Recognition of a coral WSC domain by a helical minibinder

A surface that mixes aromatic rings with charged groups poses a double problem: a partner must cover the rings while leaving the charges either paired or in water. The WSC domain of the polycystin-1-related protein from Acropora millepora presents such a site to an 80-residue minibinder.

Target sequence: VPWLVGCYRYDFDSSIEVSYHLDHAEPFSCVRLCASNESFRYAAVKNGRSCLCLARVEEKNRLNSSFCDVSCSEEMVNFTCGGKNVASVYSTA

Starting binder: QSPRYLRVLVQMFFAILKSKGMIPKVKDEDLREFFEKEFFKFAIKHGGFSKKEAEELMEENFDYMFEIFKELYEEEKRAQ

Predicted complex (target, then binder):
């Protein structure tokens, strides 16, 4: 699927370009929020409700998709919203 | 010209419909109406759009978004 980038180890409070709190754990709204700035090619969902906007991802941080085991909101079936110290990364374009 | 991220949003919408078995089997005129109604609701419920923002989204970008949705719809029909 072209909009799913992968599961990444992501342990940055100070290195994140922009961070948003989501009312709902939804990749759709995270993509919209991050796309407001064309520099952000990636939207990462962490801990169900954190949306991180990224200009790039580091392939050395890519993990098996099974590490991203936190479900999104109920209506976002088959989407993941991160895991312990990892984020589900989606494309914004 | 329509923002590029809308393609991602339409693709995500389609994936959700597919996963729920909610992709309709209808003719083009009915498909257009289906997309207009359901994506509008989806944008408000899951995209953080206010009603006004969703109305503007549809008014300004409908043809771009529907073309993407229709391509996905036709690909899915052929794969079935």
């Amino acid at each position: 699927v072209p909009w799913l980038v992968g599961c990444y180890r992501y342990d940055f409070d100070s290195s994140i370009e922009v961070s948003y709190h989501l009312d709902h754990a939804e990749p759709f709204s995270c993509v919209r929020l991050c796309a407001s700035n064309e520099s952000f090619r990636y939207a990462a969902v962490k801990n169900g409700r954190s949306c991180l906007c990224l200009a790039r991802v580091e392939e050395k941080n890519r993990l098996n998709s099974s590490f991203c085991d936190v479900s999104c909101s109920e209506e976002m079936v088959n989407f993941t919203c991160g895991g312990k110290n990892v984020a589900s990364v989606y494309s914004t374009a | 010209q329509s923002p590029r991220y809308l393609r991602v949003l339409v693709q995500m919408f389609f994936a959700i419909l597919k996963s729920k078995g909610m992709i309709p089997k209808v003719k083009d005129e009915d498909l257009r109406e289906f997309f207009e109604k359901e994506f509008f609701k989806f944008a408000i419920k899951h995209g953080g759009f206010s009603k006004k923002e969703a109305e503007e989204l549809m008014e300004e970008n409908f043809d771009y978004m529907f073309e993407i949705f229709k391509e996905l719809y036709e690909e899915e029909k052929r794969a079935q």

At the outset, the binder's first helix lays Val8, Leu9, Met12 and Ile16 across a target patch that includes Trp3, Phe28, Val31, Met76 and Phe79. The second helix brings Lys45 and His46 to the target's acidic Glu75, with His46 also reaching target Glu26, and the third pairs Glu53 with target Arg32. All structures and changes in binding described here are computed, and none has been checked by experiment. Each step modifies the best design so far, called the parent, and is compared with it.

Step 1. With asparagine in place of Gly48, in the loop after the second helix, the design is predicted to bind better. Both residues hydrogen-bond to target Arg32 through the backbone, so the contacts do not explain the gain. Asn48 is carried forward.

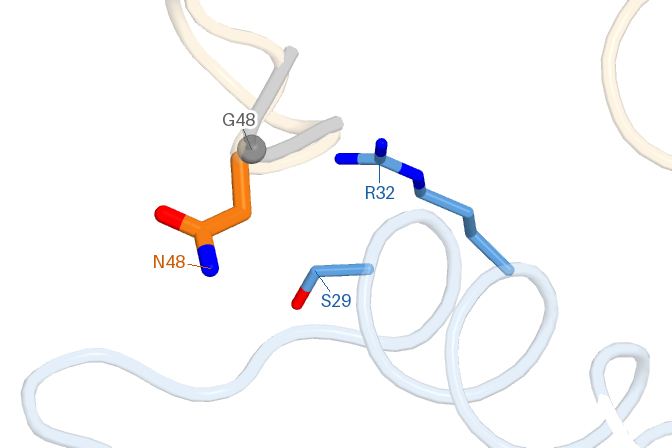
Asparagine in place of Gly48 near target Ser29 and Arg32, with the old residue gray, the new one orange and the target's residues blue. Each close-up shows one of several predicted models, with close polar atoms joined by dashes; the text goes by what most predictions agree on, which may be fewer bonds.

Step 2. Tyrosine in place of Ile16, glycine in place of Ser19 and lysine in place of Glu29 leave predicted binding about the same. The tyrosine keeps isoleucine's contacts with target Met76 and Phe79 and extends to Glu75, but binder Lys20 stops resting against that glutamate, perhaps an even trade. Position 19 only grazes the target, and position 29 makes no lasting contact. The parent stays.

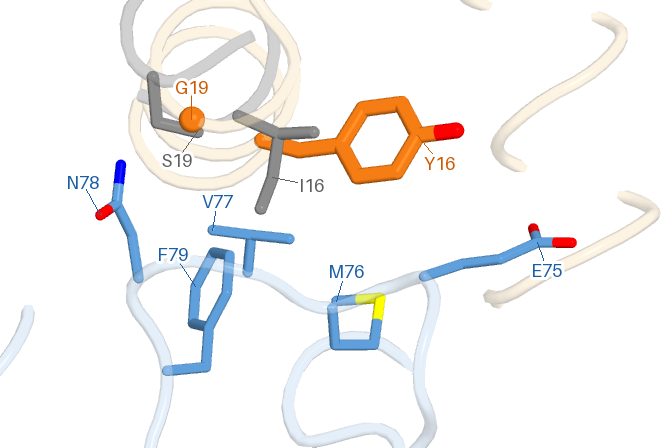
Tyrosine in place of Ile16 and glycine in place of Ser19, with target Glu75 through Phe79.

Step 3. A variant with valine in place of Ser19, methionine in place of Phe39 and asparagine in place of Lys45 is predicted to bind worse. Valine sits more closely against target Val77 and Asn78, but the second helix gives up an aromatic contact with target Phe28 and a salt bridge to Glu75. These losses may outweigh the added packing. None of the substitutions is kept.

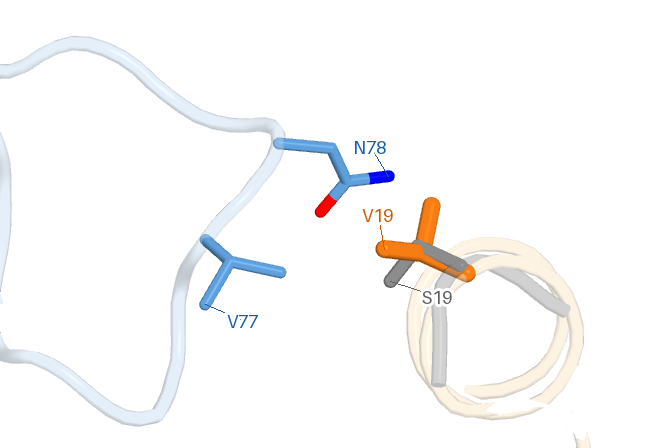
Valine in place of Ser19, beside target Val77 and Asn78.

Step 4. Leucine in place of both Gln1 and Lys20, tyrosine in place of Ile16 and valine in place of Ile44 make predicted binding worse. The tyrosine hydrogen-bonds to target Glu75 but leaves Phe79, while Leu20 only brushes the glutamate that lysine had paired with. Binder Met12 also loses target Phe28. Positions 1 and 44 lie off the interface, so the cost may arise along the first helix. The parent is retained.

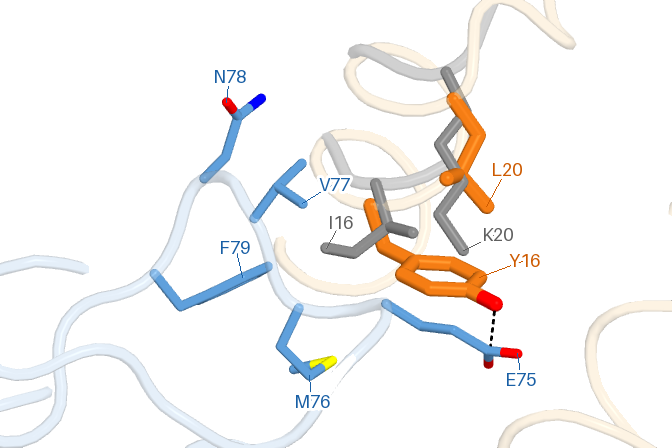
Tyrosine in place of Ile16 and leucine in place of Lys20, with target Glu75 through Phe79.

Step 5. With phenylalanine in place of Tyr5, tyrosine in place of Ile16, glycine in place of Ser19 and aspartate in place of Asn61, the design is predicted to bind worse. Phe5 picks up target Val31, but binder Val8 and Leu9 both lose it, suggesting a less well seated first helix despite a hydrogen bond from Tyr16 to target Glu75. Position 61 has no stable contact. The set is discarded.

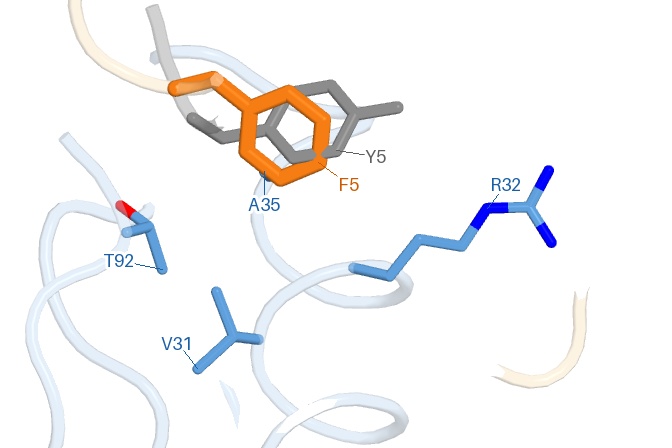
Phenylalanine in place of Tyr5, among target Val31, Arg32, Ala35 and Thr92.

Step 6. This step combines phenylalanine in place of Tyr5, serine in place of Ala15, tyrosine in place of Ile16 and arginine in place of His46, and the result is predicted to bind far worse. Histidine hydrogen-bonds to target Glu26 and Glu75 and lies against Met76. The longer arginine forms salt bridges with target Glu26 and Glu74 but abandons Glu75 and Met76, and the first helix sheds some nonpolar contacts. New charge pairs apparently cannot compensate, though no single substitution can be blamed. The parent stands.

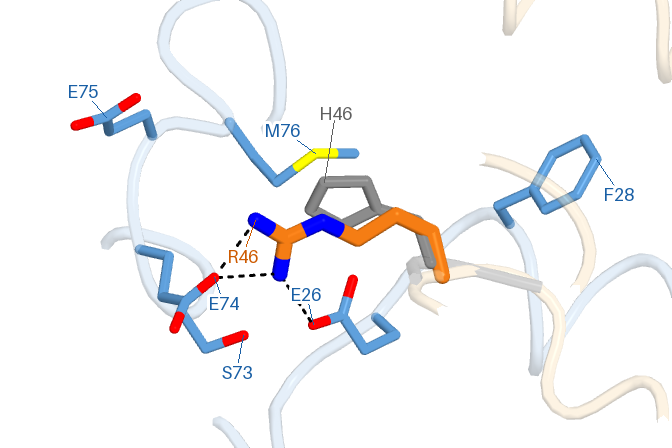
Arginine in place of His46, with target Glu26, Phe28, Glu74, Glu75 and Met76.

Step 7. Given alanine in place of Leu9, serine in place of Ala15, valine in place of Lys18 and lysine in place of Glu60, the design is predicted to bind better. Ala9 keeps target Phe28 but loses Val31, Ser15 stays against target Trp3, and the other two positions lie outside the interface. Binder Arg4 now hydrogen-bonds to target Thr92 and the backbone of Ala35. A smaller residue at position 9 may let the helix settle differently, but its effect is not isolated. All four substitutions enter the parent.

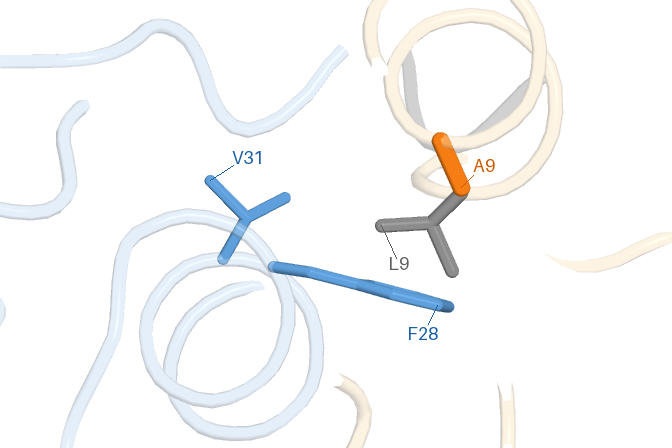
Alanine in place of Leu9, facing target Phe28 and Val31.

Step 8. Isoleucine in place of Ser15, threonine in place of Ile16, arginine in place of Lys45 and valine in place of Gly47 give a design predicted to bind far worse. In the parent, these positions meet target Trp3, Met76, Phe79, Glu75 and Arg32. The variant cannot be placed reliably on the target, so its contacts are unknown. A branched valine might strain a loop shaped around glycine, but that is conjecture. Nothing is carried forward.

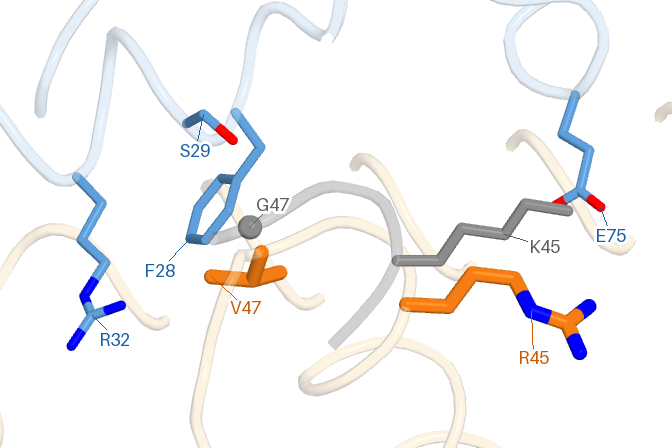
Valine in place of Gly47 and arginine in place of Lys45, with target Phe28, Ser29, Arg32 and Glu75.

Step 9. Tyrosine in place of Ile16, alone, leaves predicted binding essentially unchanged. The ring retains target Met76 and exchanges Phe79 for Glu75, while binder Lys20 loses its packing against target Glu75 and Val77. The larger side chain seems to redistribute contact without improving it, and the parent keeps isoleucine.

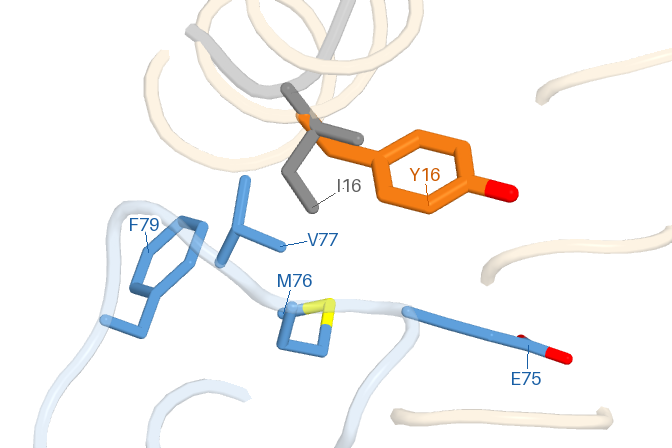
Tyrosine in place of Ile16, beside target Glu75, Met76, Val77 and Phe79.

Step 10. With tyrosine in place of Ile16, glutamate in place of Lys41 and glycine in place of Asn48, the design is predicted to bind about as well as the parent. Tyr16 gains a hydrogen bond to target Glu75 as binder Ser19 loses one to target Asn78. Position 41 has no lasting contact, and Gly48 preserves the backbone bond to target Arg32. The benefit of asparagine in step 1 may be offset here or depend on context. The parent is unchanged.

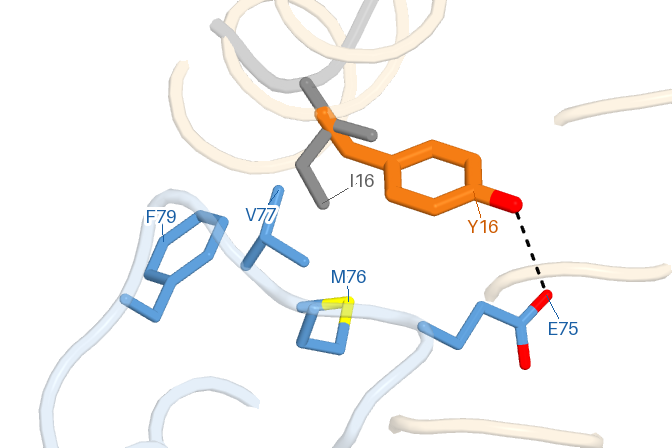
Tyrosine in place of Ile16, with target Glu75, Met76, Val77 and Phe79.

Step 11. Tryptophan in place of Glu53, on the third helix, makes little difference to predicted binding. The salt bridge to target Arg32 disappears, and the indole finds no stable partner. The ion pair is probably worth little, as is common where water competes for the charges. Glu53 remains.

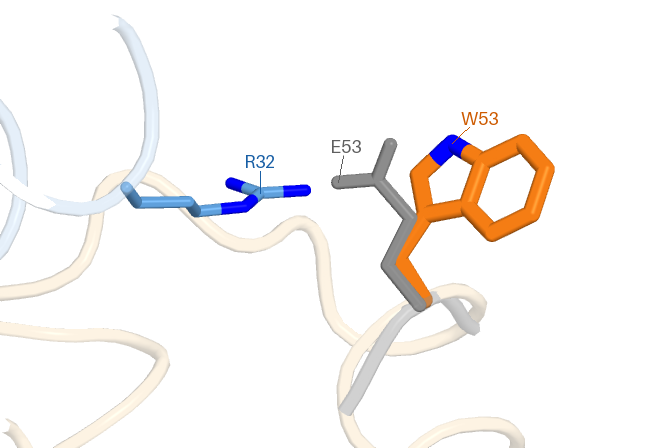
Tryptophan in place of Glu53, with target Arg32.

Step 12. Tyrosine in place of Ile16, leucine in place of Lys20 and arginine in place of Glu36 yield a design predicted to bind much like the parent. Tyr16 hydrogen-bonds to target Glu75, but leucine only skims target Glu75 and Val77, where lysine lay closely. Position 36 is off the interface. Gains and losses appear to cancel, and the set is not adopted.

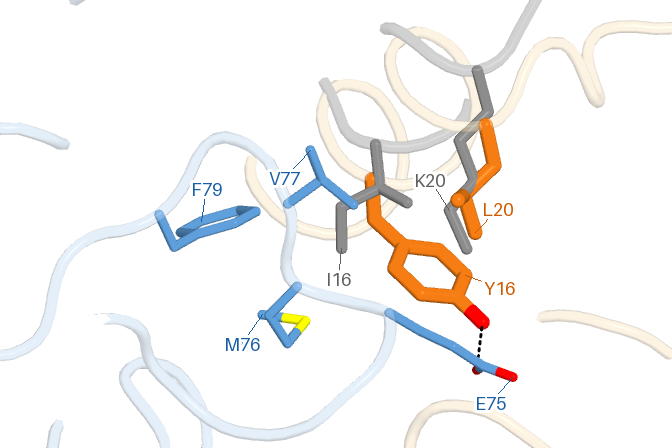
Tyrosine in place of Ile16 and leucine in place of Lys20, near target Glu75, Met76, Val77 and Phe79.

Step 13. With arginine in place of Lys20, predicted binding holds about level. Arginine keeps the positive charge and adds a hydrogen bond to the backbone of target Glu75, but lets go of Val77, which binder Ser19 takes up. This end of the first helix seems to accept either basic residue. Lysine stays.

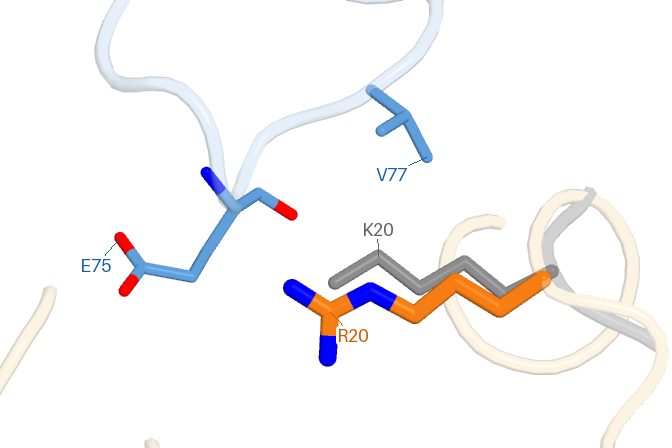
Arginine in place of Lys20, beside target Glu75 and Val77.

Step 14. Tyrosine in place of Ala9 is predicted to leave binding about the same. Alanine touches only target Phe28, whereas the ring also covers Val31 and Arg32. However, binder Arg4 loses its hydrogen bonds to target Ala35 and Thr92 and approaches the like charge of target Arg41. Local packing may thus be paid for elsewhere. The parent keeps alanine.

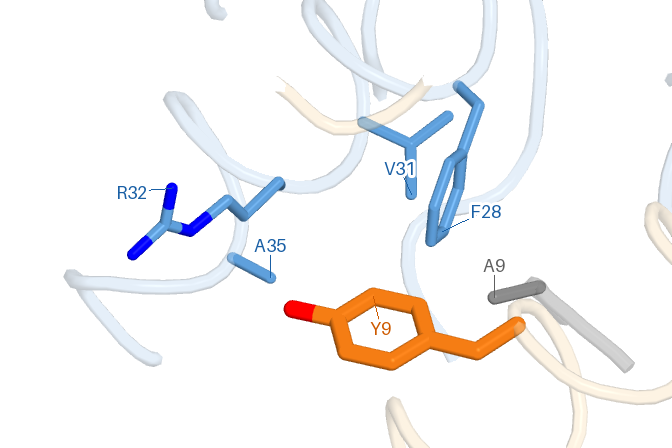
Tyrosine in place of Ala9, among target Phe28, Val31, Arg32 and Ala35.

Step 15. A variant with tyrosine in place of Ile16, glycine in place of Ser19 and leucine in place of Lys20 is predicted to bind better. Tyr16 and Leu20 both rest against target Glu75. Ser19's hydrogen bond to target Asn78 is lost, but binder Ser15 forms one through its backbone, and binder Val8 and Met12 gain target Trp3 and Val31, respectively. Comparison with step 12 suggests that glycine lets this helix fit more closely. Since Tyr16 and Gly19 bring no gain in steps 2 and 5, the benefit probably depends on the combination or on the newer parent. All three are carried forward.

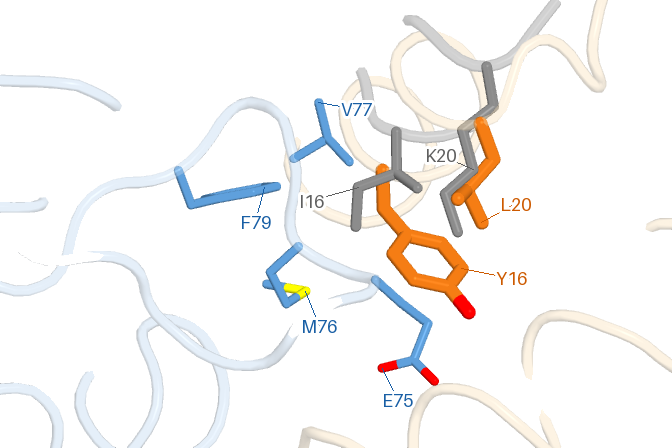
Tyrosine in place of Ile16 and leucine in place of Lys20, with target Glu75, Met76, Val77 and Phe79.

Step 16. Asparagine in place of His46 produces no appreciable change in predicted binding. Histidine's hydrogen bonds to target Glu26 and Ser73 vanish along with its packing, while the bond between the binder's backbone and that of target Ser29 survives. Binder Phe39 regains target Phe28. The imidazole appears dispensable in this parent, so its loss alone may not explain step 6. His46 is retained.

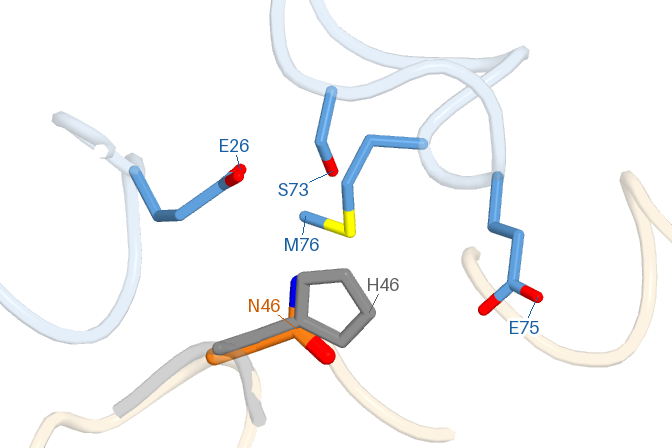
Asparagine in place of His46, near target Glu26, Ser73, Glu75 and Met76.

Step 17. With tryptophan in place of Ser15, tyrosine in place of Phe42 and isoleucine in place of Gly47, the design is predicted to bind worse. Tryptophan adds packing against target Val1 and Asn78, and the ring at position 42 moves from target Phe28 to Met76. Ile47 reaches target Phe28, but binder positions 46 to 48 lose their backbone hydrogen bonds to target Ser29 and Arg32. A disturbed loop is a plausible cause, consistent with step 8, although neither step isolates it. The parent stays.

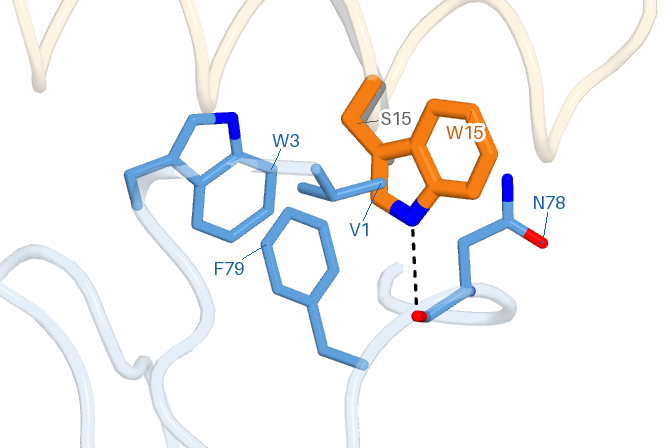
Tryptophan in place of Ser15, with target Val1, Trp3, Asn78 and Phe79.

The best design is that of step 15, which accumulates the substitutions of steps 1, 7 and 15. It is predicted to bind far better than the starting binder, and its interface is modelled with confidence.

Final binder: QSPRYLRVAVQMFFSYLVGLGMIPKVKDEDLREFFEKEFFKFAIKHGNFSKKEAEELMEKNFDYMFEIFKELYEEEKRAQ

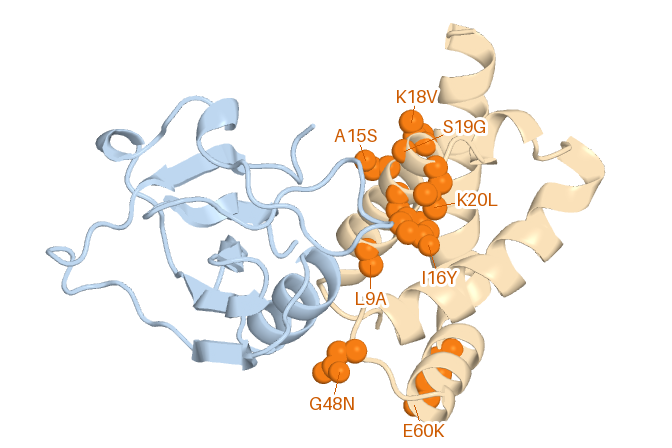
The whole final complex, with the target pale blue, the binder pale orange and side chains that differ from the start as orange spheres.

The predictions favor a first helix that fits closely along the target's nonpolar patch. Binder Met12 lies at its center, among target Trp3, Phe28, Val31, Phe79 and Tyr90, supported by binder Tyr5 and Val8, while Arg4 supplies hydrogen bonds at one end. The roles of Arg4, Val8 and Met12 are inferred from contacts alone. Small residues at binder positions 9, 15 and 19 are favored in combination with tyrosine at 16 and leucine at 20, which together cover target Glu75 and Met76.

On the second helix and its loop, the predictions favor keeping the phenylalanines near target Phe28, Lys45 opposite target Glu75, and backbone hydrogen bonds from positions 46 to 48 to target Ser29 and Arg32. The side chains of binder His46 and Glu53 appear more negotiable. Branched residues in place of Gly47, arginine at 46 and phenylalanine at 5 occur only in combinations predicted to bind worse and are best avoided, as is added bulk that gains a local contact at the expense of hydrogen bonds elsewhere.